Engineer: The target is a TipAS antibiotic-recognition domain-containing protein from Pseudonocardiaceae, possibly just one domain of it, and the binder is a nanobody.

Target sequence: MQPDTPSSIHRLDPDEAVQDATALVGHLDPDSTERLDGSQHPTPARLGHDWNRISATIADFCAARVPVDDARVQEVIHDHYRWICHFWTPDRDSYVRLANLYVNQPKFRKRIERKKPAGTATYLKDAMLAYASTHLH

Starting nanobody: EVQLVESGGGLVQAGGSLRLSCVASGISSFEFLSAWYRQPPGNERDWVATIFLVRTRYADSVKGRFTVSRDNAKNTLYLQMNSLEPEDTATYYCWDFANDIWGQGTLVTVSS

Here is the predicted structure of the unmutated complex.
Amino acid sequence: MQPDTPSSIHRLDPDEAVQDATALVGHLDPDSTERLDGSQHPTPARLGHDWNRISATIADFCAARVPVDDARVQEVIHDHYRWICHFWTPDRDSYVRLANLYVNQPKFRKRIERKKPAGTATYLKDAMLAYASTHLH
Amino acid sequence: EVQLVESGGGLVQAGGSLRLSCVASGISSFEFLSAWYRQPPGNERDWVATIFLVRTRYADSVKGRFTVSRDNAKNTLYLQMNSLEPEDTATYYCWDFANDIWGQGTLVTVSS
Repeated sequence: MQPDTPSSIHRLDPDEAVQDATALVGHLDPDSTERLDGSQHPTPARLGHDWNRISATIADFCAARVPVDDARVQEVIHDHYRWICHFWTPDRDSYVRLANLYVNQPKFRKRIERKKPAGTATYLKDAMLAYASTHLH
Repeated sequence: EVQLVESGGGLVQAGGSLRLSCVASGISSFEFLSAWYRQPPGNERDWVATIFLVRTRYADSVKGRFTVSRDNAKNTLYLQMNSLEPEDTATYYCWDFANDIWGQGTLVTVSS
């Protein structure tokens, strides 16, 4: 559950989130080539399939009101983290900025919430914030 | 309805350069994830380059020679191809993740 009083780590105001999303886009180093489990080049079908499974599972947890820090939710967020690792390896701050981008950019929100409950994008963001706080530096 | 149209292909000598463009009509989200693929004659479609936000990834066969980029104001994805080789001969396709659509392709022929 997201705390009412922010711990100050990785919590952003809406205006700061827009600025941070712009900074994220502008500060990504095109020469950075960190690799985790993503050395193979995924097909569009694989990227789409994995994204759809992850987002649908998160939507189910959201509808069931499962706390975002539940181990089952966090396992799916780890799948999301690895999906992102096809493109770059986020640190804590950049993963938090990506989470905020999902809520603040209509095209990303629309993709996440297609045929899913209202609030699914915010739930995904909050689960990502919990993941970043616990697993990333 | 969103459509992608590739252009900029043509015949070029080995060692030459071409710049491909992929223009999205209507509403597009190249801003998230998009890619270039290519289909050599008689072969399956191969991955060439991906751009995620501003992060780029390249197939080993094109790394250092090709550069993918995006102009959000023009709703256009680009592929700059330098030091072209005969093995780069293919029809080049752009792909947009958000809409899960492909362009119709543009032919690049590299002569030796």

What does the site look like?

Analyst: It is mostly helical. The target's W51, W83, F87, W88, Y102 and F108 form an aromatic surface, with H41 and P44 nearby and positive charges at K107 and R111. Numbering is sequential along each chain, without an antibody scheme. All structures and outcomes here are computed, and no binding is measured.

Engineer: The binder's R55, in CDR2, touches target L28 and hydrogen-bonds to S32 and the D29 backbone. Is predicted binding preserved, improved or reduced following R55Y?

Analyst: Improved, so this becomes the best design so far. Tyrosine gives up both hydrogen bonds but keeps L28 and reaches target W88. A ring probably suits these hydrophobic neighbors better than a flexible, charged chain.

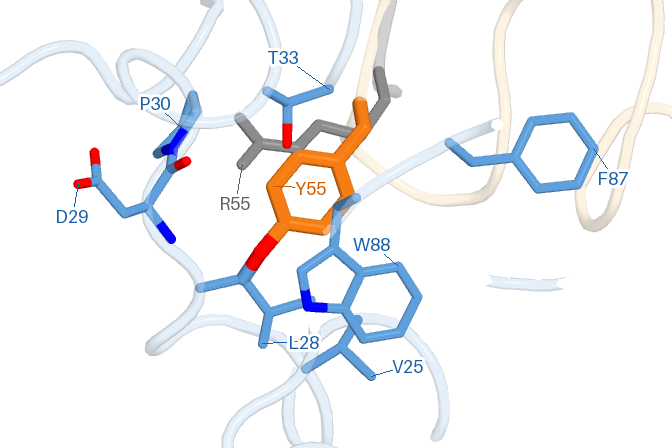
R55Y near target L28, D29 and W88, with the old side chain gray, the new one orange and target residues blue. The close-ups each come from a single predicted structure, whose polar contacts are dashed; some don't hold up in repeat predictions, and the text doesn't count them.

Engineer: The binder's I51 has no steady contact, while F97, in CDR3, rests against target W51 and W83. What is the expected affinity change for I51V+F97L?

Analyst: A decrease. V51 makes no steady contact either, and L97 only grazes target G48. The binder shifts, picking up contacts with R111 and F87. Losing the ring against two tryptophans is the likelier cause, though the changes come together.

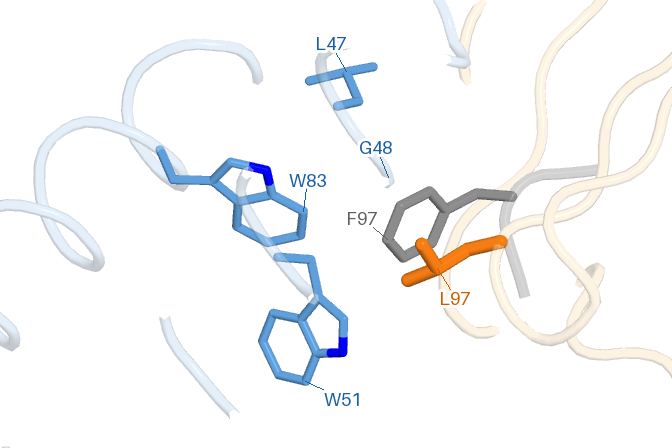
F97L near target G48, W51 and W83.

Engineer: The binder's Y58 also lacks a steady contact. Does Y58L+F97Y, altering that same ring against W51 and W83, improve predicted binding?

Analyst: No, it makes it much worse. L58 stays out of contact. Y97 meets target G48 and W51 and hydrogen-bonds to N52, but loses W83. As the binder moves, its F32 loses Y102 and its W95 loses L47. The hydroxyl may pull the ring out of place, although Y58L could also contribute.

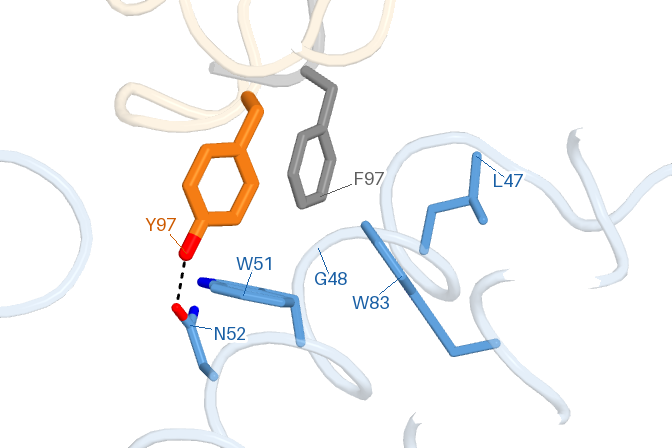
F97Y near target G48, W51, N52 and W83.

Engineer: In CDR2, F52 contacts target I84, F87 and W88, and Y55 contacts L28 and W88. How does predicted binding respond to F52Y+Y55T?

Analyst: It is sharply reduced. Y52 keeps its partners, adds W83 and hydrogen-bonds to Y102, while T55 retains only W88 and the binder repositions. Burying a hydroxyl or shrinking position 55 could be costly, but the contacts alone don't explain so large a drop.

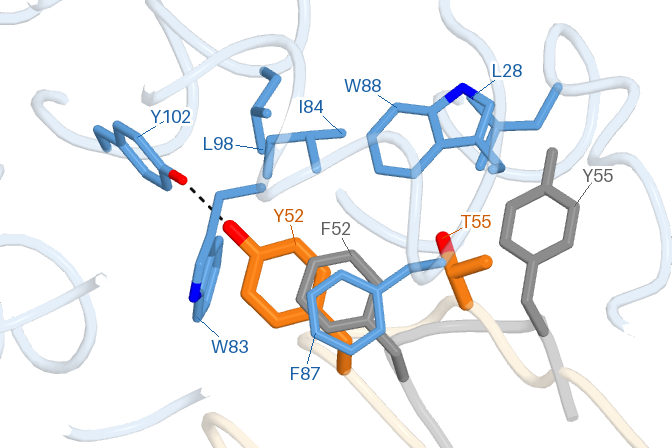
F52Y+Y55T near target L28, F87, W88 and Y102.

Engineer: In CDR1, L33 lies against target W83 and F87, and F97 still meets W51 and W83. What affinity change is expected for L33Y+F97Y?

Analyst: A large decrease. The prediction cannot place the binder reliably, so there are no new contacts to interpret. Two larger, more polar side chains may not fit around W83.

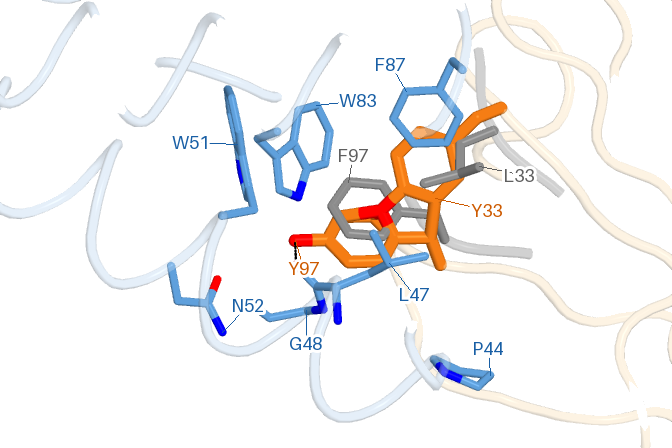
L33Y+F97Y near target W51, W83 and F87.

Engineer: The binder's S28 just brushes target K107, and the backbone of A98 hydrogen-bonds to R111. Is S28G+A98D predicted to improve binding?

Analyst: Yes, and both changes carry forward alongside Y55. G28 has no steady contact, while D98 lies against R111 and forms a salt bridge with it. The binder shifts, bringing its F97 onto L47. Charge pairing is a plausible reason, though glycine's flexibility may help too.

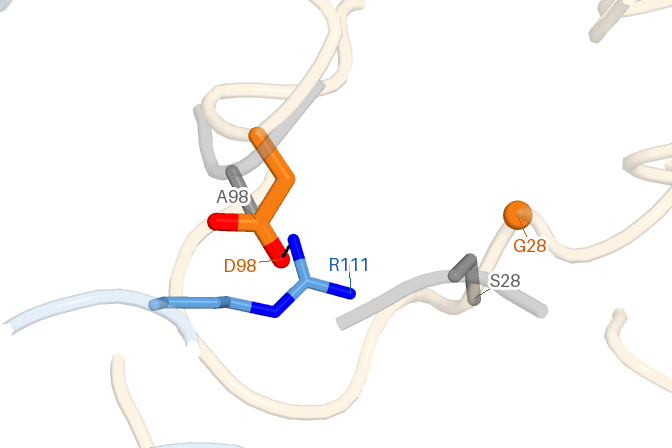
S28G+A98D, with target R111 shown.

Engineer: The binder's E31 touches target K107 and forms a salt bridge with it. Is predicted binding preserved, improved or reduced following E31V?

Analyst: Preserved, with no clear gain, so E31 stays. Valine contacts K107, F108 and R111. Elsewhere, F32 reaches target I112 and the D98 backbone hydrogen-bonds to R114. The added contacts may offset the lost salt bridge, or that bridge may be worth little.

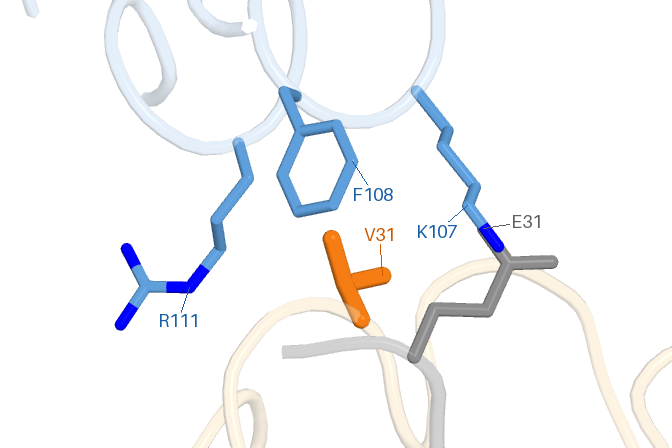
E31V near target K107, F108 and R111, with the old binder overlaid on the new pose.

Engineer: The binder's Y55 now touches only target W88, and D98 pairs with R111. What is the expected affinity change for Y55H+D98W?

Analyst: An increase, making this the best design so far. H55 keeps W88. W98 gives up the salt bridge but contacts both W51 and R111, and the binder's N99 gains a hydrogen bond to R111. Tryptophan's broad ring suits both aromatic and arginine neighbors, which may explain the gain, although histidine's share is unknown.

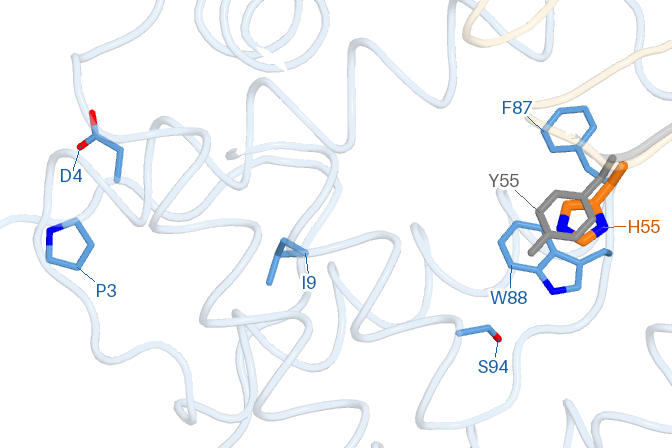
Y55H near target F87 and W88.

Engineer: In CDR1, F32 sits among target W51, W83, Y102 and F108, next to L33 on W83 and F87. Does F32I+L33V improve predicted binding?

Analyst: No, it makes it far worse. I32 keeps only F108, and V33 only F87. Both lose W83, suggesting that these smaller side chains leave the aromatic pocket underfilled.

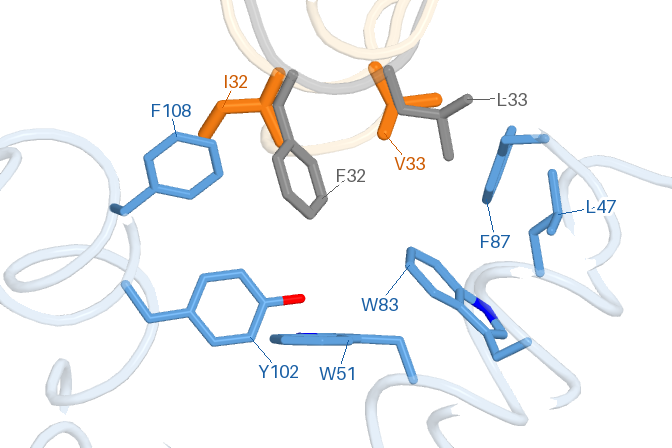
F32I+L33V near target W51, W83, F87, Y102 and F108.

Engineer: With L33 against target W83 and F87, and W98 against W51 and R111, where does L33F+W98M leave predicted binding?

Analyst: Greatly reduced. F33 keeps its partners and adds L47. M98 touches R111 and hydrogen-bonds to it through the backbone, but loses W51. The binder shifts, and its F32 loses both W51 and W83. Extra bulk at 33 may displace that neighbor, and removing the ring at 98 may add to the cost.

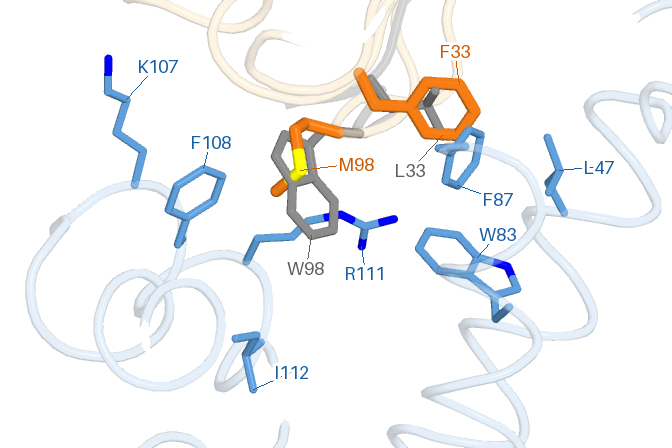
L33F+W98M near target L47, W83, F87 and R111.

Engineer: What affinity change is expected for F32L+L33S, replacing the ring among target W51, W83, Y102 and F108 and the leucine on W83 and F87?

Analyst: A large decrease. L32 scarcely reaches F108, and S33 scarcely reaches F87. Leucine lacks phenylalanine's broad face and serine is small and polar, so most of the hydrophobic packing here appears to be lost.

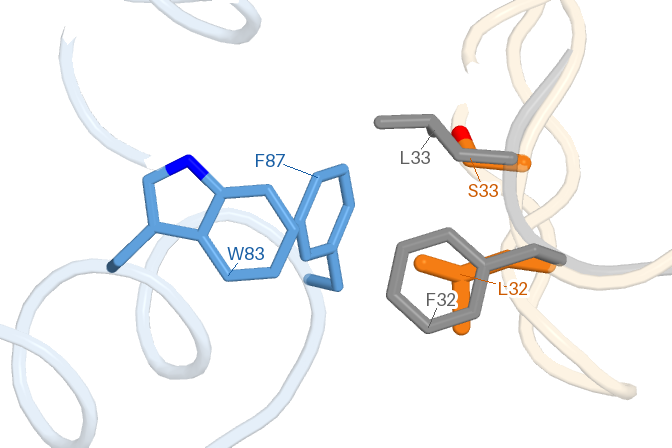
F32L+L33S near target W83 and F87, with the old binder overlaid on the new pose.

Engineer: The binder's T50 hydrogen-bonds to target H41 and touches both H41 and F87, while L33 contacts W83 and F87. Is L33N+T50N predicted to improve binding?

Analyst: No, it makes it much worse. N33 keeps only F87, and N50 touches H41 without the hydrogen bond. The binder moves, and its N99 loses the bond to R111. Polar amides probably pay a price for leaving water beside these rings.

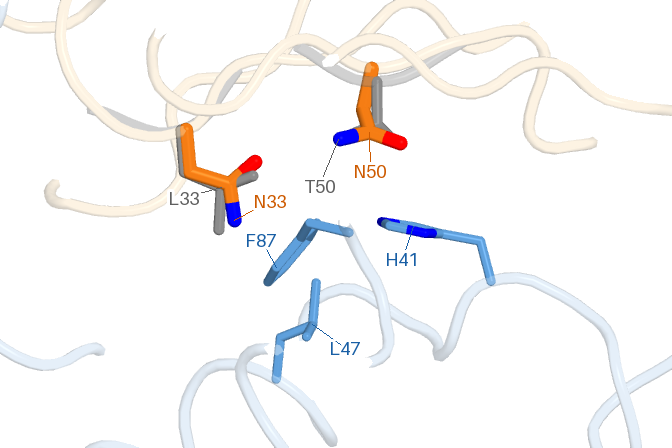
L33N+T50N near target H41 and F87, with the old binder superimposed on the new pose.

Engineer: In CDR2, H55 rests on target W88 and R57 on F87. Is predicted binding preserved, improved or reduced following H55M+R57F?

Analyst: Reduced. M55 keeps W88 and adds V25, and F57 keeps F87 and adds L36. However, the binder's T50 loses F87, and its E31 comes close to the target's similarly charged D15. Those effects may outweigh the extra hydrophobic contact.

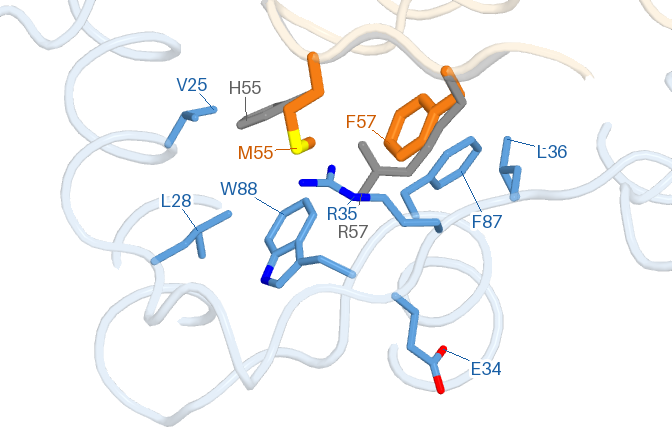
H55M+R57F near target V25, L36, F87 and W88, with the old binder overlaid on the new pose.

Engineer: The binder's L53 touches target L101 and F108, sharing F108 with F32, which also meets W51, W83 and Y102. What is the expected affinity change for F32M+L53S?

Analyst: A large decrease. The binder shifts, M32 settles against L98, L101 and F108, and S53 has no steady contact. Methionine seems to drift toward the space leucine vacates, leaving both tryptophans and Y102 behind.

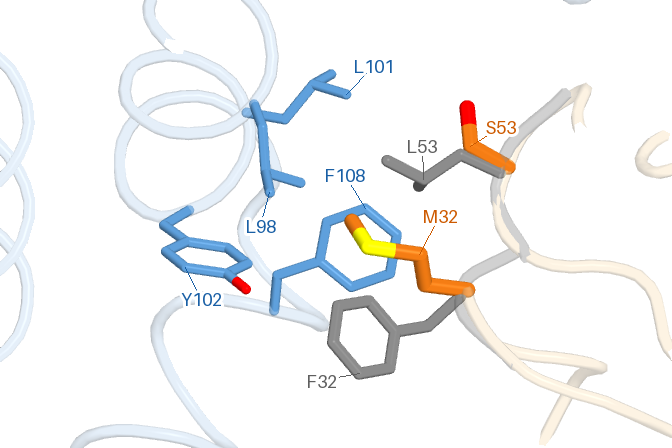
F32M+L53S near target L98, L101, Y102 and F108.

Engineer: The binder's F52 now contacts target W83, I84, F87 and W88, and F32 contacts W51, W83, Y102 and F108. Does F32L+F52L improve predicted binding?

Analyst: No, it makes it worse. L32 retains only F108, L52 loses I84, and the binder's F97 loses L47. Leucine remains hydrophobic but probably fills these spaces less well than a ring.

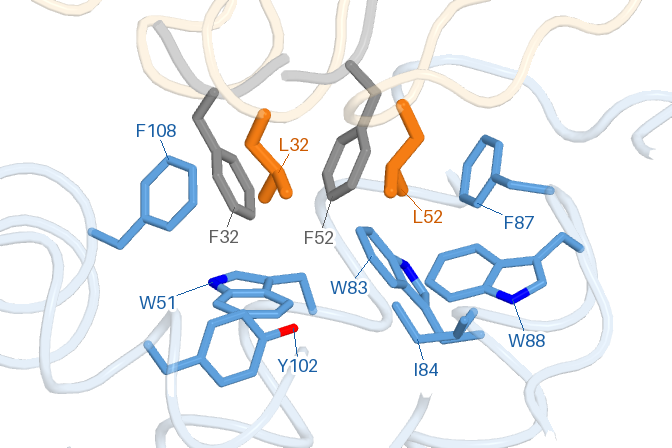
F32L+F52L near target W51, W83, I84 and F108.

Engineer: Which design is best overall?

Analyst: The one carrying S28G+R55H+A98W relative to the start. Its predicted binding is far better, and its interface is modelled with confidence.

Final nanobody: EVQLVESGGGLVQAGGSLRLSCVASGIGSFEFLSAWYRQPPGNERDWVATIFLVHTRYADSVKGRFTVSRDNAKNTLYLQMNSLEPEDTATYYCWDFWNDIWGQGTLVTVSS

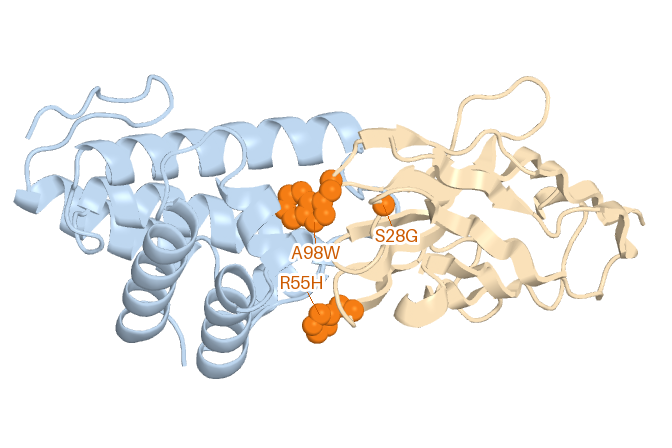
The whole final complex, with the target pale blue, the binder pale orange and side chains that differ from the start as orange spheres.

Engineer: What does this target want from a binder?

Analyst: The predictions favor a closely fitted hydrophobic core around target W51, W83, F87 and F108, made from phenylalanines at binder positions 32, 52 and 97 and leucines at 33 and 53. Beside it, they favor T50 for its hydrogen bond to H41, a ring such as histidine or tyrosine at 55 against W88, and tryptophan at 98 spanning W51 and R111. The binder's Y37, W95 and W102 cover P44, though they go untested, and position 31 accepts glutamate or valine.

The predictions argue against shrinking the core side chains, making them more polar, or enlarging position 33. Because those changes all come in pairs, the overall pattern is firmer than the verdict on any one residue.